Target, an outer membrane beta-barrel domain-containing protein from Hymenobacter: MARFYLLLLAASLGLAGTARAQTSNFSMYLGAGTVPVRASYAELLEQPTATQARGEYALTTVRSRAVLTTLGLAYDAPLWKISADQAVGLSLNVAGGLLGAPQEIYGFNGSAVLDFPEYVTWRYGCKATRESDRAWGVGVGAGYRYALYSLPFRSPSVLLEGARTFGRSNLYLRLTADLLPSRLYADYSSEGPVEAVSIRQQLTAVMGLSF

Starting binder, a 126-residue nanobody: QVQLQESGGGLVQAGGSLRLSCAASGSTYGIGSMGWYRQAPGKEREFVAGISRDGATNYADSVKGRFTISRDNAKNTVYLQMNSLKPEDTAVYYCAVRRVRFNLGLGYTRTDENYWGQGTQVTVSS

Computed backbone of the complex, before any changes:
């Protein structure tokens, strides 16, 4: 992974050094988002012994909010140019992330997540087409977020984006919202059954820079 | 790691009362159920009482009606109120705490960790 990003960065710097001042369809981004988690699981009250095969369990419900931090690559390209300043297009994204949990439900160290938010977009201004001469741009989009947590997660998702030219690049801020919760069930547990685990509607903020 | 500090044991006359406490410290994320076990000389360790994070309780038949378990989640502390003590209750009492962790990223796991206190002696004289 690191060698791939280094090669991609080196290729981008080389192209930027030889190309005229134009924005690229590729960008890198950093993201942070909240991941609301609700879990109902069986909690052992009385341990089994060598002479008693069954433990005693109680159902416990825990609500928590984890944070997902991501580093990603985006490809943003027009499909239908309405004008030099306006287009319908695609945003294809891939990111790796680390999930941190607060005190009550926790994935820790090695809690990697792969994230694939994909959108159809409408953009106006500097990020809409390469021909735009605007200093600023805005965009909205709708699509699906696919992510690999412990189980596949998917939700309809929307984005809102603001962009500004910055030298030969576009700097952008993107806000996204997942519209539906996604339920995850663990099929087993080491000590007892897990009744239900769900990831609720996620909100993310992304800052990116084209290269 | 969770560290447990037990207190409240000692010598008491039959019919008397004691209150045991066990405070959890250190990495207290995901603390779930807490409970008490006891081990009398020459016997295996046996369950006394347990309490879930949400307050559901379970008691051994030998202590029902006499012992009450409670907890303070803000202090990560479990208590055992022992009333109407009998000489048969003489044992080393151990605090037990479970910590439940979920890895919700790639490679799902649920890890239940058990932590035990060092024990506190309860002696009931006739």
């Amino acid at each position: 992974m690191a060698r791939f990003y280094l090669l991609l960065l080196a290729a981008s710097l080389g192209l930027a050094g030889t190309a005229r001042a134009q924005t690229s369809n590729f960008s890198m981004y950093l993201g942070a988002g909240t991941v609301p988690v609700r879990a109902s699981y069986a909690e052992l009250l009385e341990q089994p012994t060598a002479t008693q095969a069954r433990g005693e369990y109680a159902l416990t419900t825990v609500r928590s909010r984890a944070v997902l931090t991501t580093l990603g690559l985006a490809y943003d390209a027009p499909l239908w140019k309405i004008s030099a300043d306006q287009a319908v297009g695609l945003s294809l994204n891939v990111a790796g992330g680390l999930l941190g949990a607060p005190q009550e439900i926790y994935g820790f160290n090695g809690s990697a997540v792969l994230d694939f938010p994909e959108y159809v977009t409408w953009r106006y201004g500097c990020k809409a087409t390469r021909e735009s001469d605007r200093a600023w741009g805005v965009g909205v989009g709708a699509g699906y977020r696919y992510a690999l947590y412990s189980l596949p997660f998917r939700s309809p998702s929307v984005l809102l984006e603001g962009a500004r030219t910055f030298g030969r690049s576009n700097l952008y801020l993107r806000l996204t919202a997942d519209l539906l919760p996604s339920r995850l069930y663990a099929d087993y547990s080491s000590e007892g059954p897990v009744e239900a685990v769900s990831i609720r509607q996620q909100l993310t903020a992304v800052m990116g820079l084209s290269f | 790691q969770v560290q447990l500090q037990e207190s409240g044991g000692g010598l008491v006359q039959a019919g008397g009362s004691l209150r045991l406490s066990c405070a959890a410290s250190g990495s207290t994320y995901g603390i779930g159920s807490m409970g008490w076990y006891r081990q009398a000389p020459g016997k295996e360790r046996e369950f006394v009482a347990g309490i879930s994070r949400d307050g559901a309780t379970n008691y051994a038949d030998s202590v029902k009606g006499r012992f009450t378990i409670s907890r303070d989640n803000a202090k990560n502390t479990v208590y055992l109120q022992m009333n109407s003590l009998k000489p048969e209750d003489t044992a080393v009492y151990y605090c037990a705490v479970r910590r439940v962790r979920f890895n919700l990223g790639l490679g799902y796991t649920r890890t239940d960790e058990n932590y035990w206190g060092q024990g506190t002696q309860v002696t009931v004289s006739s």

The site combines an acidic and hydrophobic strand, target Y41 to E46, with neighboring strands and the loops around target G107 and S150. The binder's CDR1, CDR2 and framework lie along the first strand, while CDR3 reaches the loops. Numbering is sequential along each chain, with no antibody scheme. All structures and binding outcomes here are computed, not measured.

The first variant combines R98I, L104W and L106Y in CDR3. Binder R98 rests on target L44, while binder L104 and L106 make backbone hydrogen bonds to target S150 and A112, respectively. The predicted effect is that binding gets neither stronger nor weaker, so the starting binder remains the working design. Binder I98 still meets target L44 and binder W104 finds target L184, but both backbone bonds go. The contacts do not explain why this costs so little.

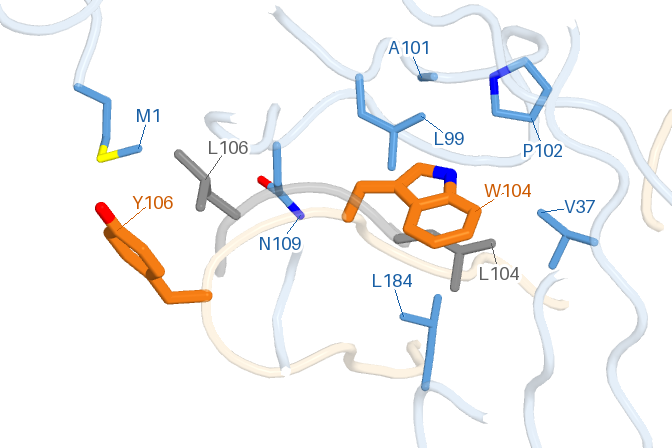
L104W and L106Y near target V37, L99 and L184, with the old binder laid onto the new pose, old side chains gray, new ones orange and target residues blue. These views use one predicted model apiece and draw its polar contacts as dashes; a bond that most other predictions lack is treated as absent in the text.

S33R changes a CDR1 serine that sits against target E43 and hydrogen-bonds to the backbone of target L44. When it is introduced, predicted binding declines. The variant cannot be placed reliably. Despite the acid nearby, arginine is probably too long for a position this close to the strand.

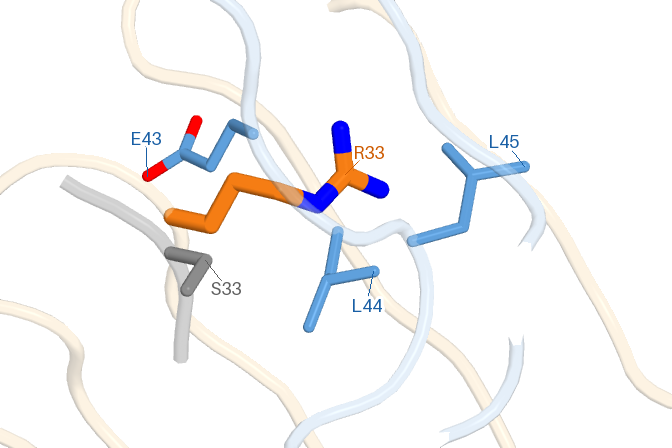
S33R beside target E43, L44 and L45.

N58Q lengthens a CDR2 residue that touches target L45 and E56 and hydrogen-bonds to target E46. All told, the variant is predicted to bind about the same, and it is not kept. Glutamine holds the two contacts without the hydrogen bond, which suggests that bond adds little.

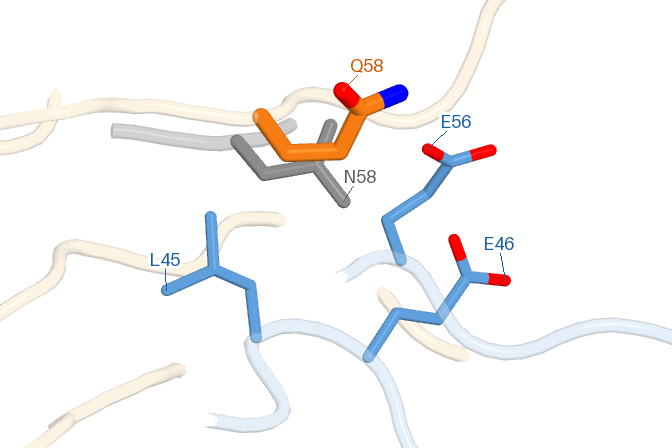
N58Q beside target L45, E46 and E56.

L106F, Y108P and R110T come together in CDR3. Binder L106 nestles against target A112, L114 and L148, binder Y108 touches target S150, and binder R110 bonds to the backbone of target A42. In terms of predicted binding, this is a step backward, and no trustworthy pose emerges. Proline may distort the loop, but the three effects cannot be separated.

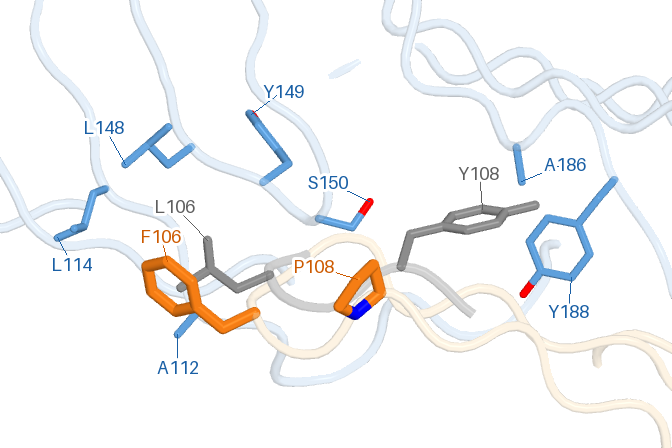
L106F and Y108P near target A112, L148 and S150.

The next variant pairs G32S, at a CDR1 glycine that grazes target E43, with N58K, at the asparagine beside target L45, E46 and E56. In their presence, predicted binding is enhanced, and both enter the working design. Binder S32 settles against target E43, binder K58 forms a salt bridge with target E56, and binder Y29 gains target Y106. A positive charge plausibly suits this acidic patch, though the serine may share the credit.

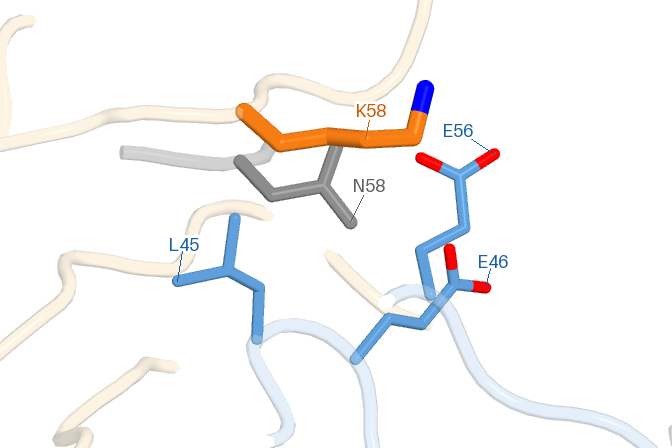
N58K beside target L45, E46 and E56.

S33M replaces the serine bonded to the backbone of target L44, and Y108L replaces a tyrosine that now touches target S150 and Y185 and hydrogen-bonds to target E195. The modelled interaction loses strength against the working design. Binder M33 reaches target L45 and binder L108 keeps both neighbors, but the bonds to target L44 and E195 vanish. Losing either hydroxyl could be responsible.

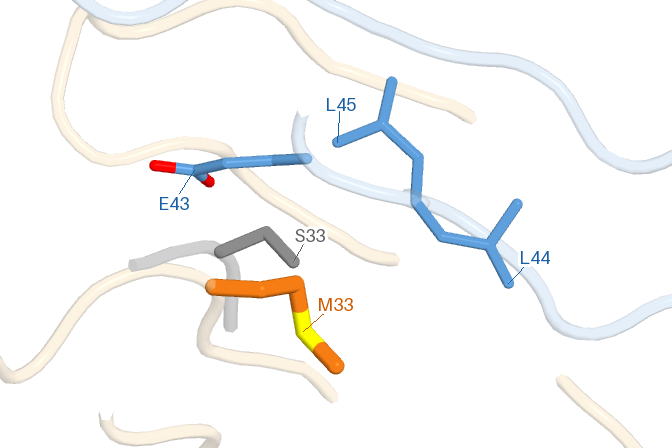
S33M beside target E43, L44 and L45.

S33A trims the same serine, K58N reverts the lysine paired with target E56, and R110K replaces an arginine bound to target A42 and E195. The predicted effect is that binding gets much weaker. Binder K110 keeps the salt bridge to target E195, but the bridge to target E56 and the bonds to the target A42 and L44 backbones are gone. These polar losses probably add up.

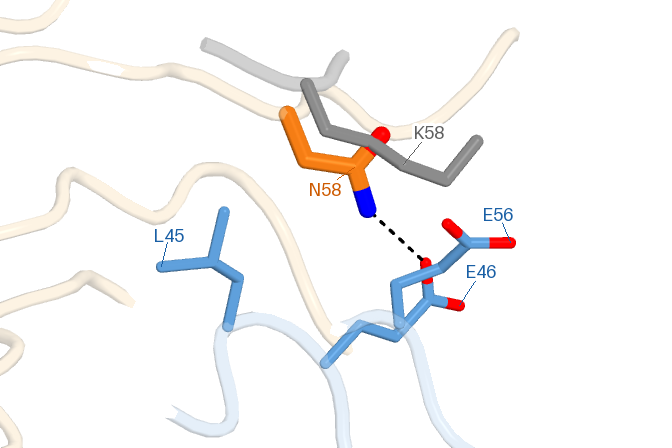
K58N beside target L45, E46 and E56.

S32I alters the serine against target E43, while L104G and L106V shrink two CDR3 leucines. Binder L104 lies among target V37, L99, L184 and V197, and binder L106 against target A112 and L148. When these changes are introduced, predicted binding declines sharply, with no dependable pose. Emptying a hydrophobic patch with glycine is a plausible cause, though it is not tested alone.

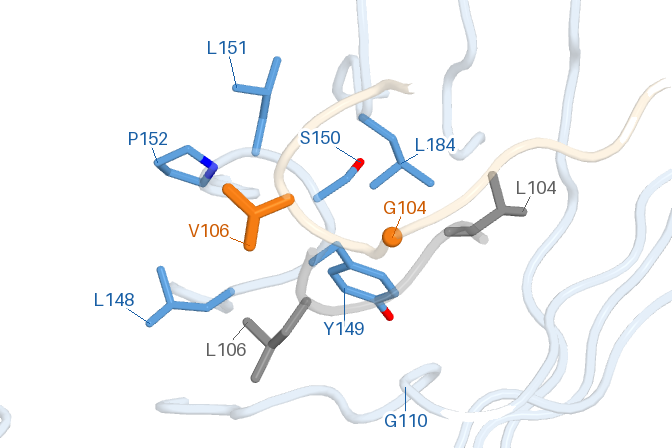
L104G and L106V near target L148, S150 and L184, with the variant laid onto the earlier design's pose.

D54L, A56S and R110Q follow. In CDR2, binder D54 hydrogen-bonds to target T60 and the backbone of target T61, and binder A56 brushes target L45 and A58. Binder R110 still holds target A42 and E195. All told, the variant is predicted to bind more strongly, and it becomes the working design. The pose shifts: binder L54 leans on target T60, binder Q110 lies along target G192 and V194 and bonds to the latter's backbone, and binder Y29 bonds to the backbone of target I105, G107 and F108. Binder S56 makes only slight contact. The new seating may matter more than any single side chain.

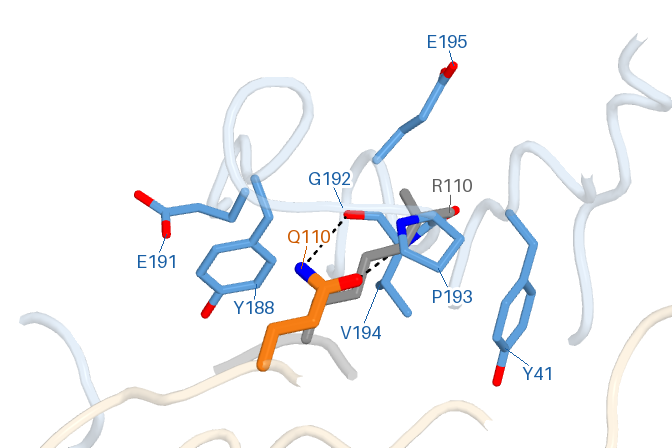
R110Q near target G192, P193, V194 and E195.

S32Q, I51V and R101I touch all three CDRs. Binder S32 contacts target E43 and Y106, binder I51 skims target L45, and binder R101 lies on target G107 and N109, hydrogen-bonding to the latter. In terms of predicted binding, this is a large step backward. Binder Q32 loses target Y106, binder I101 loses target G107 and the hydrogen bond, and binder V51 stays marginal. A looser hold on this target loop is the likely reason.

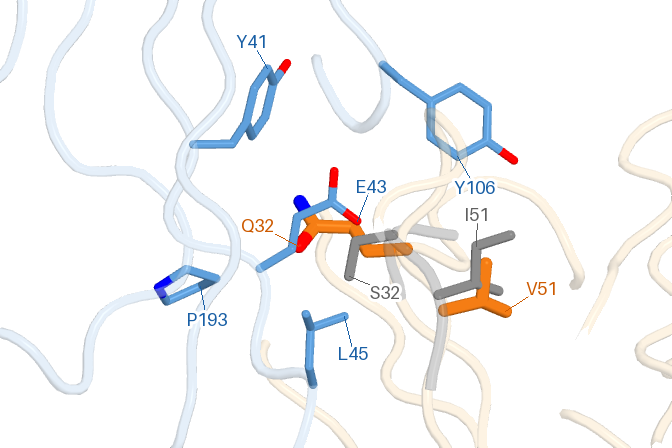
S32Q and I51V near target E43, L45 and Y106.

G107P changes a CDR3 glycine with no lasting target contact. In its presence, predicted binding is enhanced, and it is carried forward. The proline makes no steady contact either, but neighboring binder L106 moves from target A112 and L114 to target Y149 and S150. Because proline restricts the backbone, it may hold the loop in a useful shape.

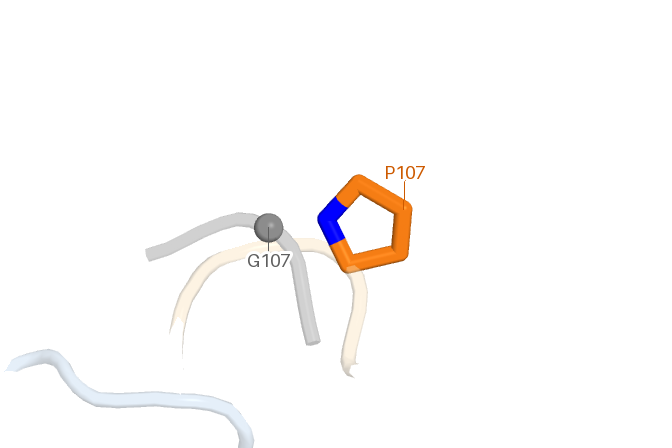
G107P, with no target residue close enough to be drawn.

G30Q enlarges a CDR1 glycine that grazes target Y106 and G107, and Y108Q replaces the tyrosine against target S150 and Y185. The modelled interaction loses strength against the working design. The pose shifts, binder Q108 has no stable partner, and binder Y29 rearranges, losing its bond to the backbone of target F108. Crowding in CDR1 or loss of the aromatic ring could account for this.

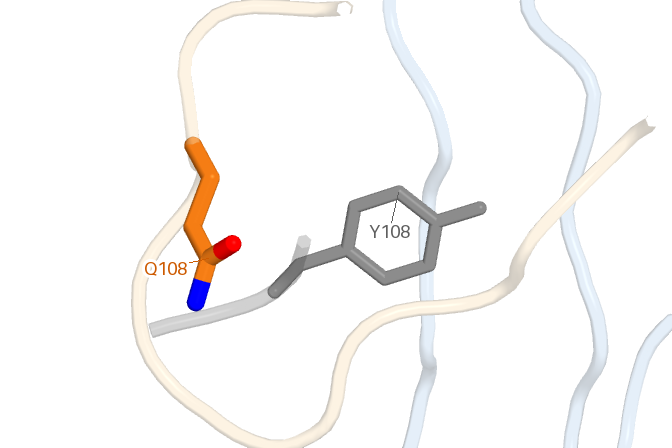
Y108Q, with the old binder laid onto the new pose and no target residue close enough to be drawn.

I51H, G105N and L106F come next. Binder I51 skims target L45, binder G105 lightly touches target S111, Y149 and S150, and binder L106 rests on the last two. The predicted effect is that binding gets stronger, and all three join the working design. Binder N105 hydrogen-bonds to target S111 and the backbone of target A112, binder F106 keeps target S150, and binder H51 remains peripheral. Binder S52 and L54 also gain bonds to target E43. The asparagine's amide is an attractive explanation, but no variant isolates it.

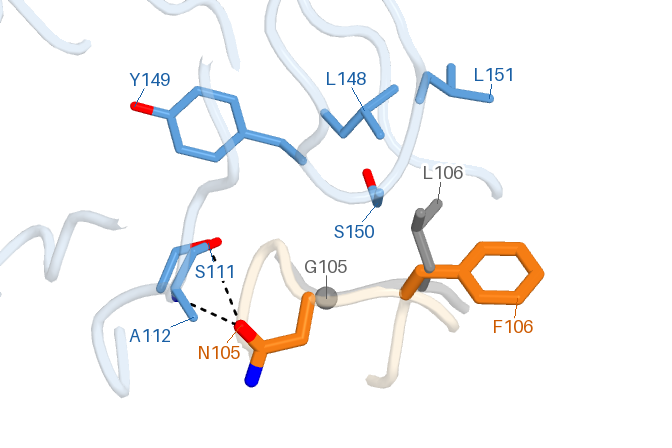
G105N and L106F near target S111, A112, Y149 and S150.

G30A and N103S alter lightly engaged residues: binder G30 beside target Y106 and G107, and binder N103 beside target F108, N109 and G110. When they are introduced, predicted binding declines. Their own contacts hardly differ, but binder Y29 trades its bonds to the target G107 and F108 backbone for one to target N109. As with G30Q, a side chain at position 30 may unsettle the adjacent tyrosine.

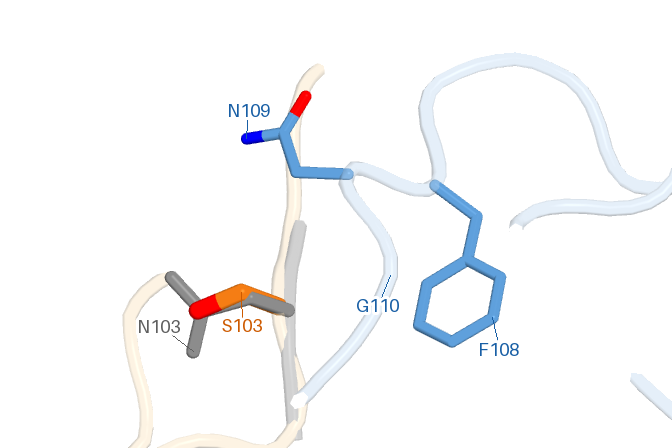
N103S beside target F108, N109 and G110.

L54R replaces a leucine now surrounded by target Y41, E43, T60, V62 and Y106. It comes with V100A and T111V, at residues that touch target P193 firmly and faintly, respectively. All told, the variant is predicted to bind more weakly. Binder R54 retains only target T60 and V62, binder A100 keeps target P193, and binder V111 has no steady contact. This partly aromatic pocket probably suits leucine better than a long, charged side chain.

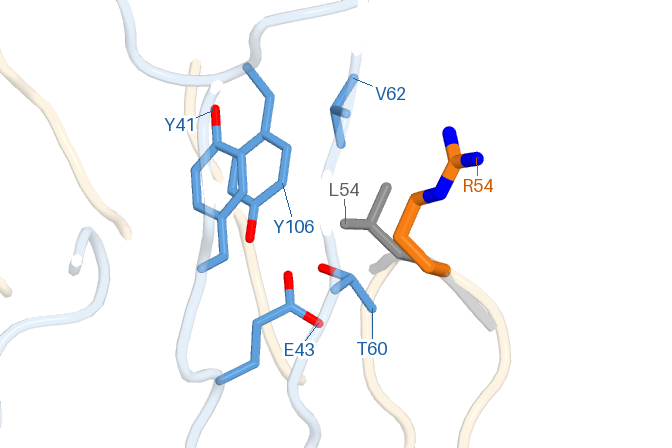
L54R among target Y41, E43, T60, V62 and Y106.

F102L replaces a CDR3 ring that lies against target G107, F108, V194 and V197, at a residue whose backbone pairs with target G107 and N109. In terms of predicted binding, it is a large step backward. Leucine keeps target V197 and reaches target A186, but loses target F108, V194 and the backbone bond to target N109. As the only change, it suggests that the broad ring is needed to span these two parts of the target.

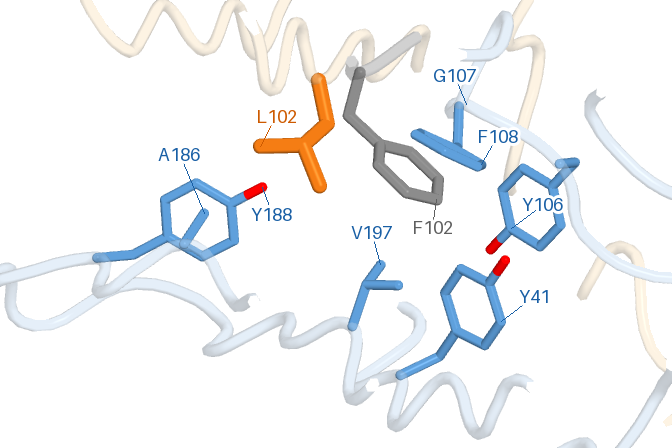
F102L near target G107, F108, A186 and V197.

The best design overall carries G32S, I51H, D54L, A56S, N58K, G105N, L106F, G107P and R110Q. It is predicted to bind far better than the starting binder, with a confidently modelled interface.

Final binder: QVQLQESGGGLVQAGGSLRLSCAASGSTYGISSMGWYRQAPGKEREFVAGHSRLGSTKYADSVKGRFTISRDNAKNTVYLQMNSLKPEDTAVYYCAVRRVRFNLNFPYTQTDENYWGQGTQVTVSS

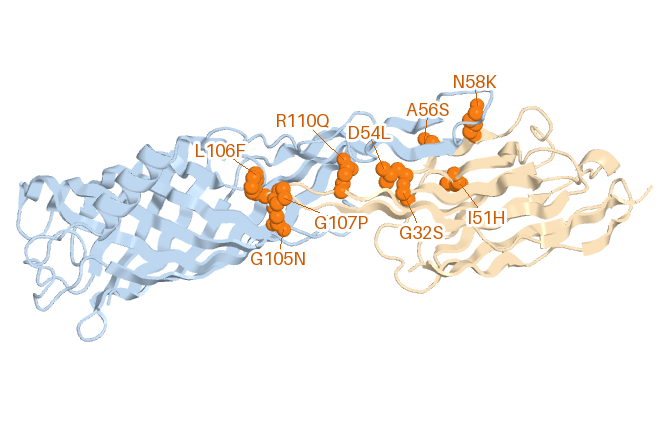
The whole final complex, with the target pale blue, the binder pale orange and side chains that differ from the start as orange spheres.

The predictions favor a binder that grips both the strand around target E43 and the loop from target Y106 to N109. Along the strand, they favor small hydroxyl side chains at binder 32, 33 and 52, leucine at binder 54, and lysine at binder 58 facing target E46 and E56. Against the loop, they favor binder Y29 with glycine beside it, and phenylalanine at binder 102. Elsewhere in CDR3, they favor a large hydrophobic residue at 104 for target L184 and V197, amides at 105 and 110 to bond with the target backbone, and proline at 107.

The clearest things to avoid, each tested alone, are arginine at binder 33 and leucine in place of binder F102. Enlarging binder G30 or S32, replacing binder R101 or Y108, and putting arginine at binder 54 also look unfavorable, although those changes, like most of the favored ones, are seen only in combinations.